# Redesigning a minibinder against a PA2169 family protein

The target was a PA2169 family four-helix-bundle protein from a Xanthomonadales bacterium.

Target sequence: MSDSNTSNLADIVQVARDSAEFYDHARKEVTNPIIQNLFARMAASKRRLIEALSTRILLEGEQPPESGTWLGGLRQFYADAKAMVASNDEAVYVSQLEETEDRVMEQLEKALEDIQDPAVRTSVLTVMPDARASHDEMRRLKQQLAA

Starting binder sequence: ESFLDRLFRKYPHMRGYFSFFEHMLPIAIKKGKGDKFLKLYVKALRKEAEKLSPEDRKELEEYLKEERKEIKKEIREAQ

Co-folded model of the target and the binder:
Amino acid sequence: MSDSNTSNLADIVQVARDSAEFYDHARKEVTNPIIQNLFARMAASKRRLIEALSTRILLEGEQPPESGTWLGGLRQFYADAKAMVASNDEAVYVSQLEETEDRVMEQLEKALEDIQDPAVRTSVLTVMPDARASHDEMRRLKQQLAA
Amino acid sequence: ESFLDRLFRKYPHMRGYFSFFEHMLPIAIKKGKGDKFLKLYVKALRKEAEKLSPEDRKELEEYLKEERKEIKKEIREAQ
Repeated sequence: MSDSNTSNLADIVQVARDSAEFYDHARKEVTNPIIQNLFARMAASKRRLIEALSTRILLEGEQPPESGTWLGGLRQFYADAKAMVASNDEAVYVSQLEETEDRVMEQLEKALEDIQDPAVRTSVLTVMPDARASHDEMRRLKQQLAA
Repeated sequence: ESFLDRLFRKYPHMRGYFSFFEHMLPIAIKKGKGDKFLKLYVKALRKEAEKLSPEDRKELEEYLKEERKEIKKEIREAQ
């Protein structure tokens, strides 16, 4: 049976790839160098998570997702909207990126509820501090920019 | 279970279209671009809908028909 442990990890990797690619896109669109640097750090954070969990998937004898496929059309929609409204509103990008962090955290928490294998659980627990820090930082920034 | 809940469960990437539109719509309205932005949104969703199952695509089209009416009303009222 393709076990749910690998499926849970694959789901995390997939949303994390989408998040990392979105951070890269947003970094090119914003102009504040502090925000650009933050997005670069967050993309790196998502890629460390992807690498750790993909390694675990490989150790389980499975193939990890190698691409995020969801963002092509969405990226075009963002570009078209920006061209139409002429907005580089950091708050909009931060809000959207914080939502991707919500998805990553939801998948990590679901995995900890569902996964029974101790080695696989340890892989998830090992990435949790970095993932939670990224999520908390983006949530805090979102709240600051919404004020 | 609402249609959007099912849609986002089956196609998680669709959530970004809806949430981005929600956040950007007030900005577009302030710039007098509300109607144009609504058309852009519907067009982007219809293009993405080509990747959905025929049944889900049909259901999304029906949802958009009603959502579009409500959003047009909102744009008119916000001036």

All structures and shifts in binding described here were computed, not measured.

## Round 1

The binder changes A28R, K36S, L40A and E48V were examined together. Predicted binding was greatly diminished, so the starting design remained the current lead.

The variant could not be placed reliably on the target. In the starting binder, L40 of helix 3 had rested against target F77, D80, A81 and M84, and K36 against target M84, while A28 and E48 only grazed the surface. Shortening L40 and K36 may have removed useful nonpolar contact.

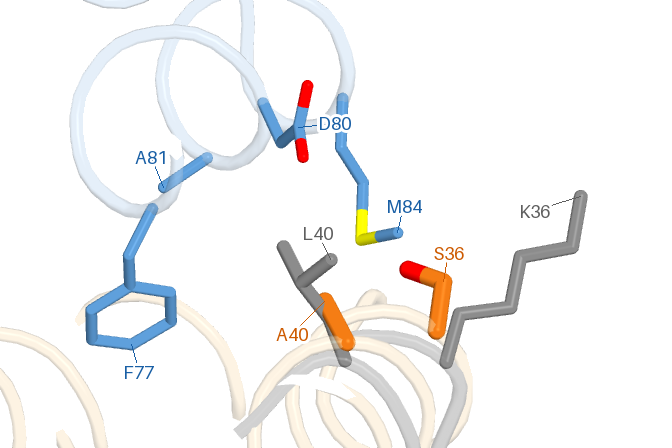
L40A and K36S, overlaid on the earlier pose near target F77, D80, A81 and M84, with old side chains gray, new ones orange and target residues blue. The close-ups each come from a single predicted structure, whose polar contacts are dashed; the discussion ignores those that don't recur across predictions.

## Round 2

In the R15F, F20M, I27E variant, the predicted bond with the target was much stronger. It became the current lead.

All three changes lay in helix 2. Binder R15 had formed a salt bridge with target E99 but also sat near the like-charged target R103; F15 made no lasting contact, and neither did E27. Binder F20 had touched target F77, Y78, A81, V92 and Q96, whereas M20 kept to F77 and Y78, and binder M24 now reached target A81. Flexible methionine may have let the helix settle better, although no change was tested alone.

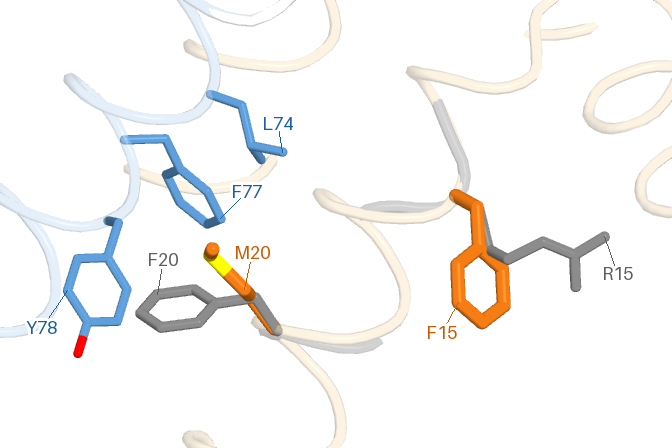
F20M and R15F near target L74, F77 and Y78, with the old binder overlaid on the new pose.

## Round 3

Modelled binding strength for the Y17W, M24V, L40K, K47S variant seemed far lower than for the current lead, which was kept.

Binder W17 still met target G73, L74 and F77 but lacked tyrosine's hydrogen bond to the L74 backbone. V24 traded target A81 and K82 for Y78, and K40 retained only target F77. Position 47 stayed clear of the target. Losing nonpolar cover over target A81 was one plausible cost.

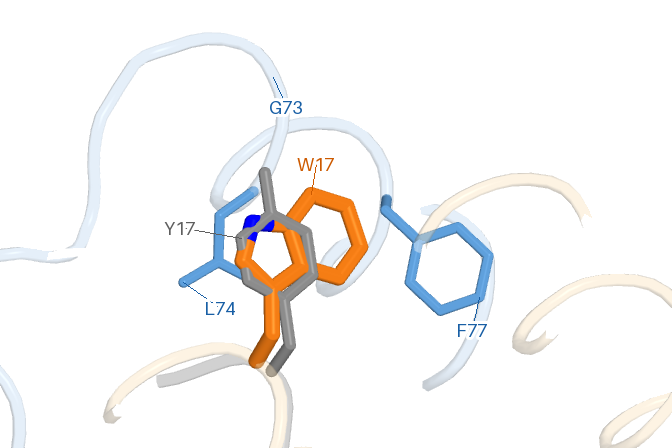
Y17W beside target G73, L74 and F77, with the old binder overlaid on the new pose.

## Round 4

G16K and A44R were examined next. Predicted binding was enhanced, and both were carried into the current lead.

Binder G16 had only brushed target L74, whereas K16 lay against target W70 and L74. R44 kept alanine's contact with target F77 and added a hydrogen bond to target Q76 and a salt bridge to target D80. Both new side chains offered a hydrocarbon stem with a charged tip, which suits the rim of a nonpolar patch. Either or both could have supplied the gain.

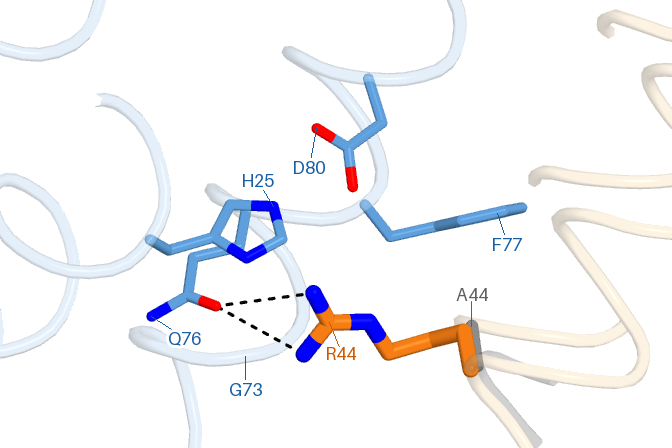
A44R among target H25, G73, Q76, F77 and D80.

## Round 5

In the Y17T, K36L, L40A variant, the computed bond with the target was much weaker than in the current lead, which stayed.

No dependable binding arrangement emerged. Binder Y17 and L40 had both touched target F77, and K36 had touched target M84. Threonine and alanine were probably too short to keep the F77 ring covered.

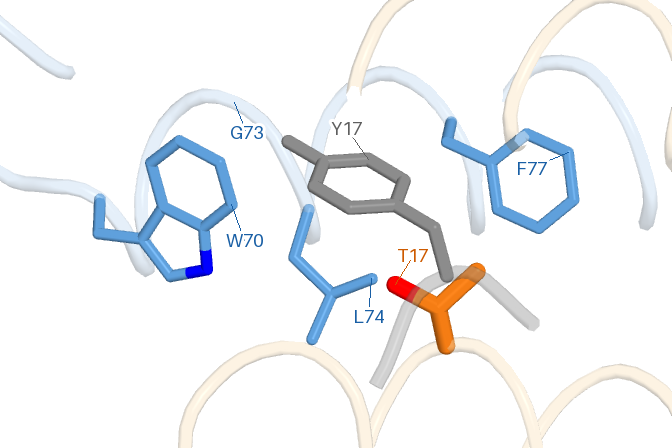
Y17T near target W70, G73, L74 and F77.

## Round 6

Predicted binding strength for the Y17F, M20F, E27I variant seemed far lower, and the changes were dropped.

Binder F17 lost target G73 and the hydrogen bond to target L74. F20 exchanged target L74 for A81, while I27 touched target V85 as E27 had. Binder M24 also lost target A81 and K82. The rigid ring at position 20 may have displaced its neighbor, consistent with round 2.

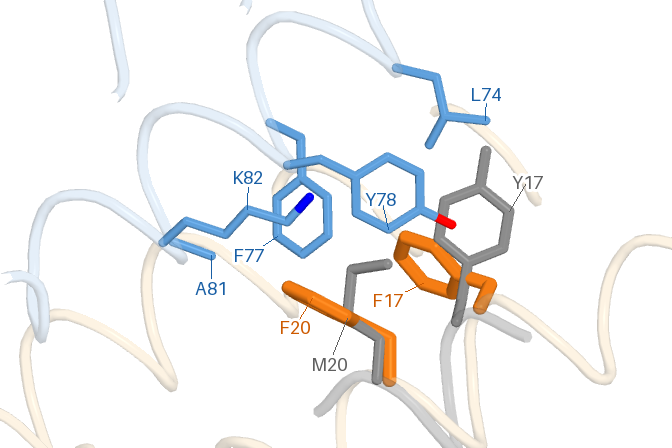
Y17F and M20F near target L74, F77, Y78, A81 and K82, with the old binder overlaid on the new pose.

## Round 7

Y17M, E27Q, K36R and L40M were examined together. Modelled binding was sharply diminished, and none was kept.

Binder M17 held target F77 but let go of G73 and L74, and Q27 only skimmed target V85. R36 still met target M84, and M40 extended its reach to target A81 and M84. That wider contact did not rescue the variant, perhaps because the ring at position 17 was gone.

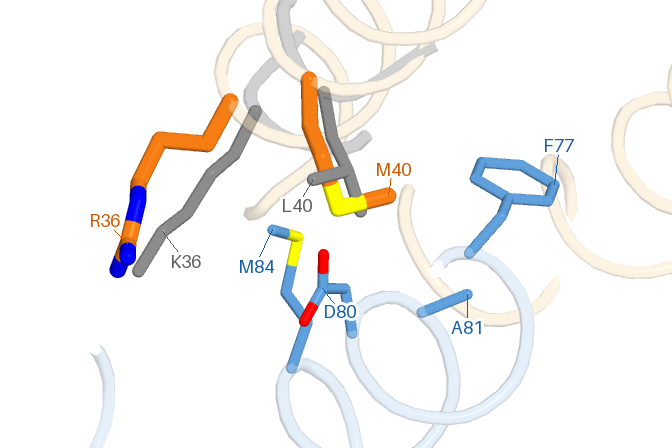
L40M and K36R beside target F77, D80, A81 and M84.

## Round 8

In the F37L, L40Y, R44E, K47V variant, the expected bond with the target was far weaker. The current lead stood.

The complex was too uncertain to read. Binder F37 had spanned target F77, A81 and M84, with L40 alongside and K47 at the fringe. Glutamate at position 44 would put a negative charge near target D80, making repulsion one possible cause.

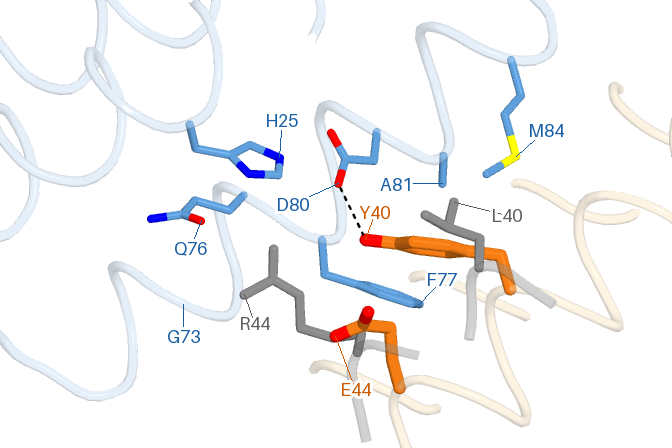
L40Y and R44E near target Q76, F77, D80, A81 and M84.

## Round 9

Computed binding strength for the K16V, Y17M, K36W, R44Y variant seemed far lower, so it was set aside.

No trustworthy placement was found. The changes disturbed binder K16 and Y17 around target L74, K36 at target M84, and R44, whose salt bridge to target D80 tyrosine could not reproduce. Their separate costs were unknown.

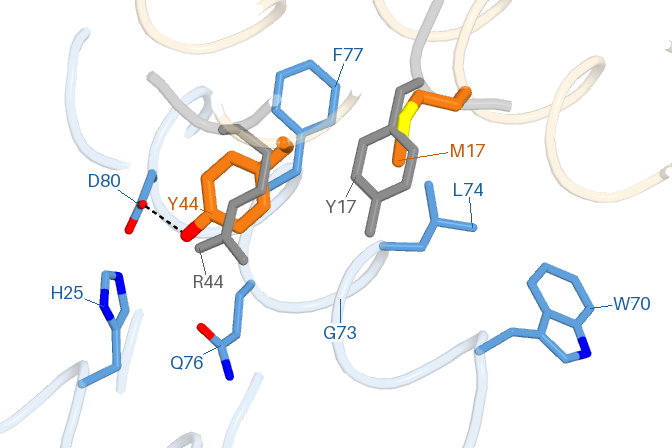
R44Y and Y17M near target W70, L74, Q76, F77 and D80.

## Round 10

K16Y, F21Y, F37Y and L40K were examined as a group. Predicted binding was greatly diminished, leaving the current lead in place.

The variant found no clear seat on the target. Binder F37, L40 and, marginally, F21 had all met target F77, while K16 lay by target W70. Bringing hydroxyl groups and a charge to the F77 patch may have buried polar atoms without partners.

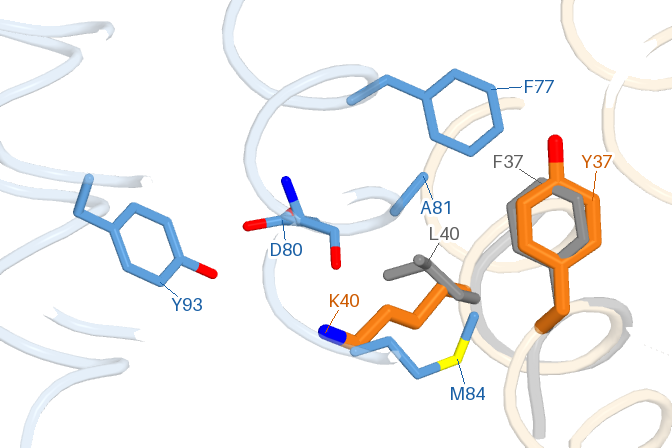
L40K and F37Y, overlaid on the earlier pose near target F77, D80, A81 and M84.

## Round 11

In the Y17F, Y41F variant, the predicted bond with the target was about as strong as in the current lead, which was retained.

Binder F17 kept target G73, L74 and F77, and F41 kept target F77. The hydrogen bond to the target L74 backbone vanished at little apparent cost. This suggested that the rings mattered more than their hydroxyls, and that round 6 had suffered mainly from M20F or E27I.

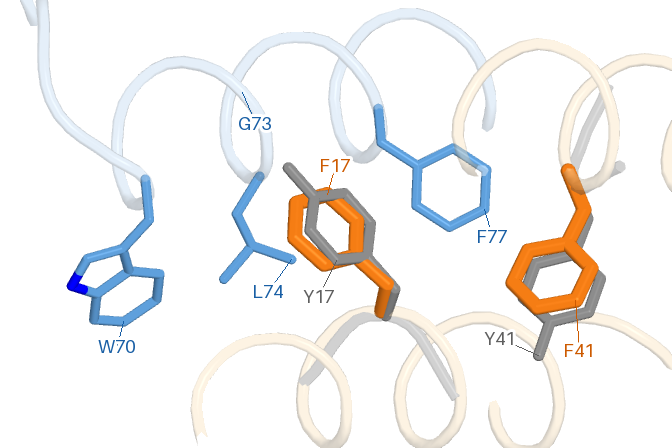
Y17F and Y41F near target W70, G73, L74 and F77.

## Round 12

Modelled binding strength for the K31E, L40N, R44I, E48Q variant seemed far lower, and it was discarded.

Its position on the target was unresolved. Binder K31 had leaned on target V85, and E48 had grazed target G73. Polar N40 probably suited target F77 poorly, and I44 could not replace arginine's polar links to target Q76 and D80.

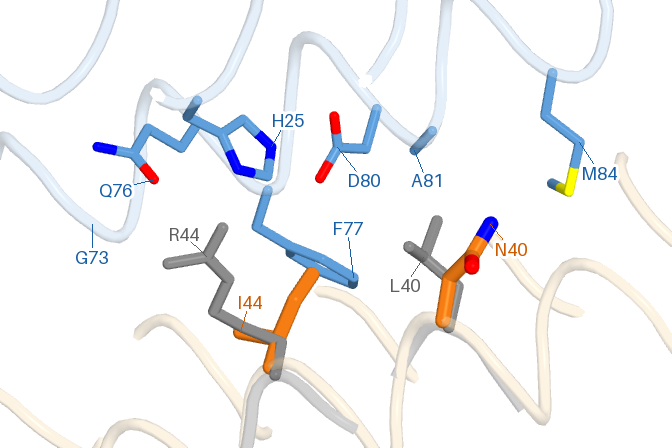
R44I and L40N, overlaid on the earlier pose near target Q76, F77, D80 and M84.

## Round 13

Y17I, F37I and E48Q were examined next. Computed binding was strongly diminished, and the current lead was unchanged.

Binder I17 made only glancing contact with target L74 and F77. I37 kept target A81 and M84 but lost F77. New contacts, including binder Q48 with target W70, did not compensate. Hydrophobicity alone seemed insufficient, as branched isoleucine lacked a ring's reach and flat face.

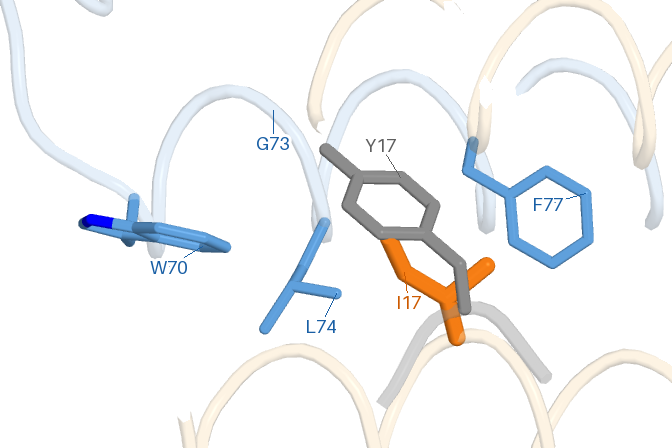
Y17I near target W70, G73, L74 and F77.

## Round 14

In the K33Y, F37M variant, the predicted bond with the target was much weaker, so neither change was adopted.

Binder Y33 kept target M84 and added V85, but M37 lost target F77, as I37 had. The salt bridge from binder R44 to target D80 also disappeared. Extra contact at the edge apparently could not offset these losses.

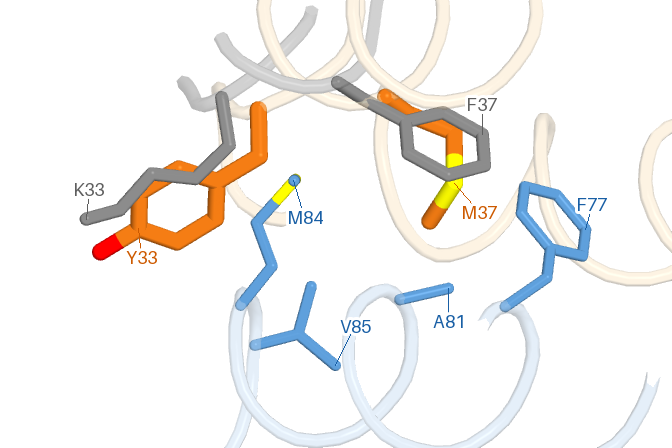
F37M and K33Y beside target F77, A81, M84 and V85.

## Round 15

Expected binding strength for the K33D, F37Y variant seemed far lower, and the current lead was kept.

No reliable complex was obtained. Aspartate lacked the long stem that binder K33 had laid against target M84. Y37 preserved a ring, but its hydroxyl may have fitted poorly among target F77, A81 and M84. Either change could have been responsible.

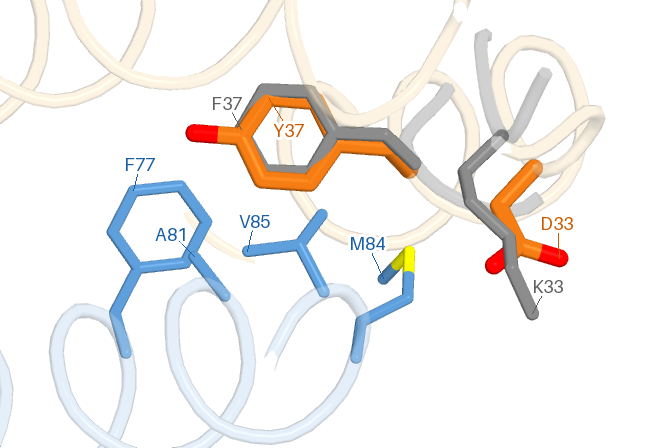
F37Y and K33D near target F77, A81, M84 and V85.

## Round 16

K31L, F37S and R44K were examined together. Predicted binding was greatly diminished, and none was carried forward.

The binder's placement was uncertain. Position 31 had bordered target V85, and K44 preserved the charge that had faced target D80. Serine at position 37 was the most drastic change, and probably left a gap over target F77, A81 and M84.

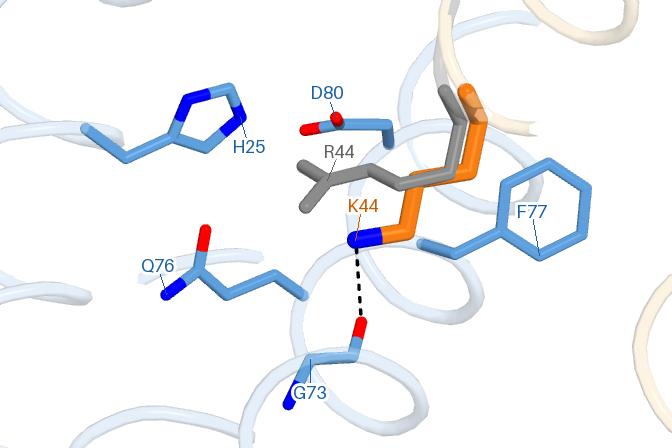
R44K near target H25, G73, Q76, F77 and D80.

## Round 17

In the H13R, Y17N, M24V, F37V variant, the modelled bond with the target was far weaker. The current lead remained.

No credible arrangement emerged. Binder H13 had rested on target W70, and M24 on target A81 and K82. Shrinking M24 along with both Y17 and F37 probably stripped away much of the nonpolar interface.

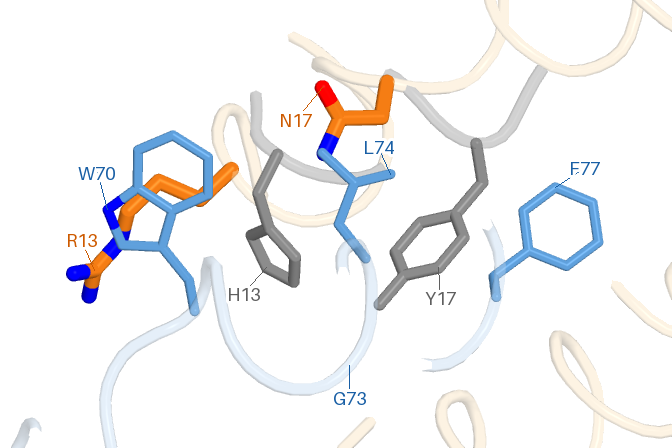
Y17N and H13R, overlaid on the earlier pose near target W70, G73, L74 and F77.

## Round 18

Predicted binding strength for the F15R, Y17F, Y41F, L52F variant seemed higher, and it became the current lead.

Binder F17 and F41 kept their nonpolar contacts, as in round 11, where that pair was roughly neutral. This pointed to F15R, the loop change L52F, or their combination with the pair. Neither position 15 nor 52 touched the target persistently, so contacts did not explain the gain.

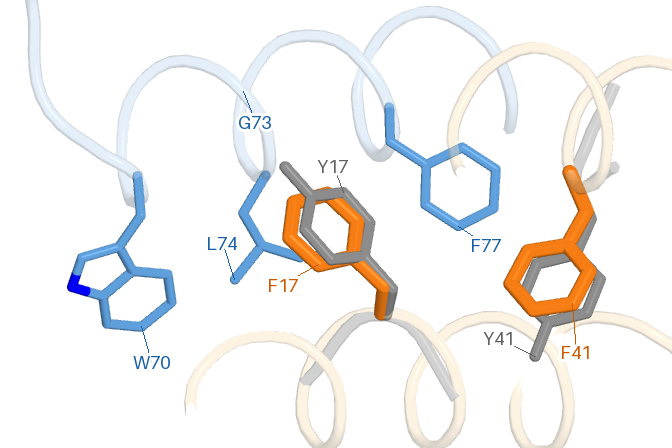
Y17F and Y41F beside target W70, G73, L74 and F77.

## What this target wants from a binder

The round 18 design was the best overall, with a confidently modelled interface and predicted binding far stronger than at the start. It carried G16K, Y17F, F20M, I27E, Y41F, A44R and L52F.

Final binder sequence: ESFLDRLFRKYPHMRKFFSMFEHMLPEAIKKGKGDKFLKLFVKRLRKEAEKFSPEDRKELEEYLKEERKEIKKEIREAQ

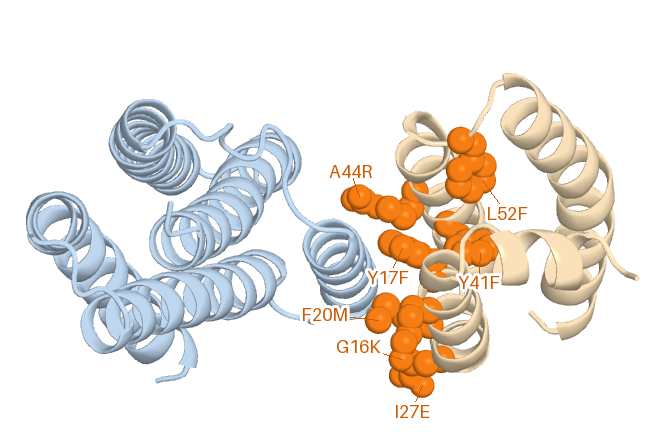
The final complex, with the target pale blue, the binder pale orange and side chains that differ from the start as orange spheres.

The predictions favored a nonpolar cluster around target F77, built from binder positions 17, 20, 21, 37, 40 and 41. They favored phenylalanine or tyrosine at 17 and 41, phenylalanine at 37, leucine at 40, and methionine at 20 and 24, the last covering target Y78, A81 and K82.

At the rim they favored long, positively charged side chains: binder K16 beside H13 at target W70, binder K31, K33 and K36 around target M84 and V85, and binder R44 hydrogen-bonded to target Q76. The salt bridge to target D80 was absent from the final model, so it may be dispensable.

The predictions disfavored variants with tryptophan or a nonaromatic residue at binder position 17, valine at 24, or any tested replacement of F37, L40 or R44. Because those changes always came with others, these are patterns across variants rather than verdicts on single residues.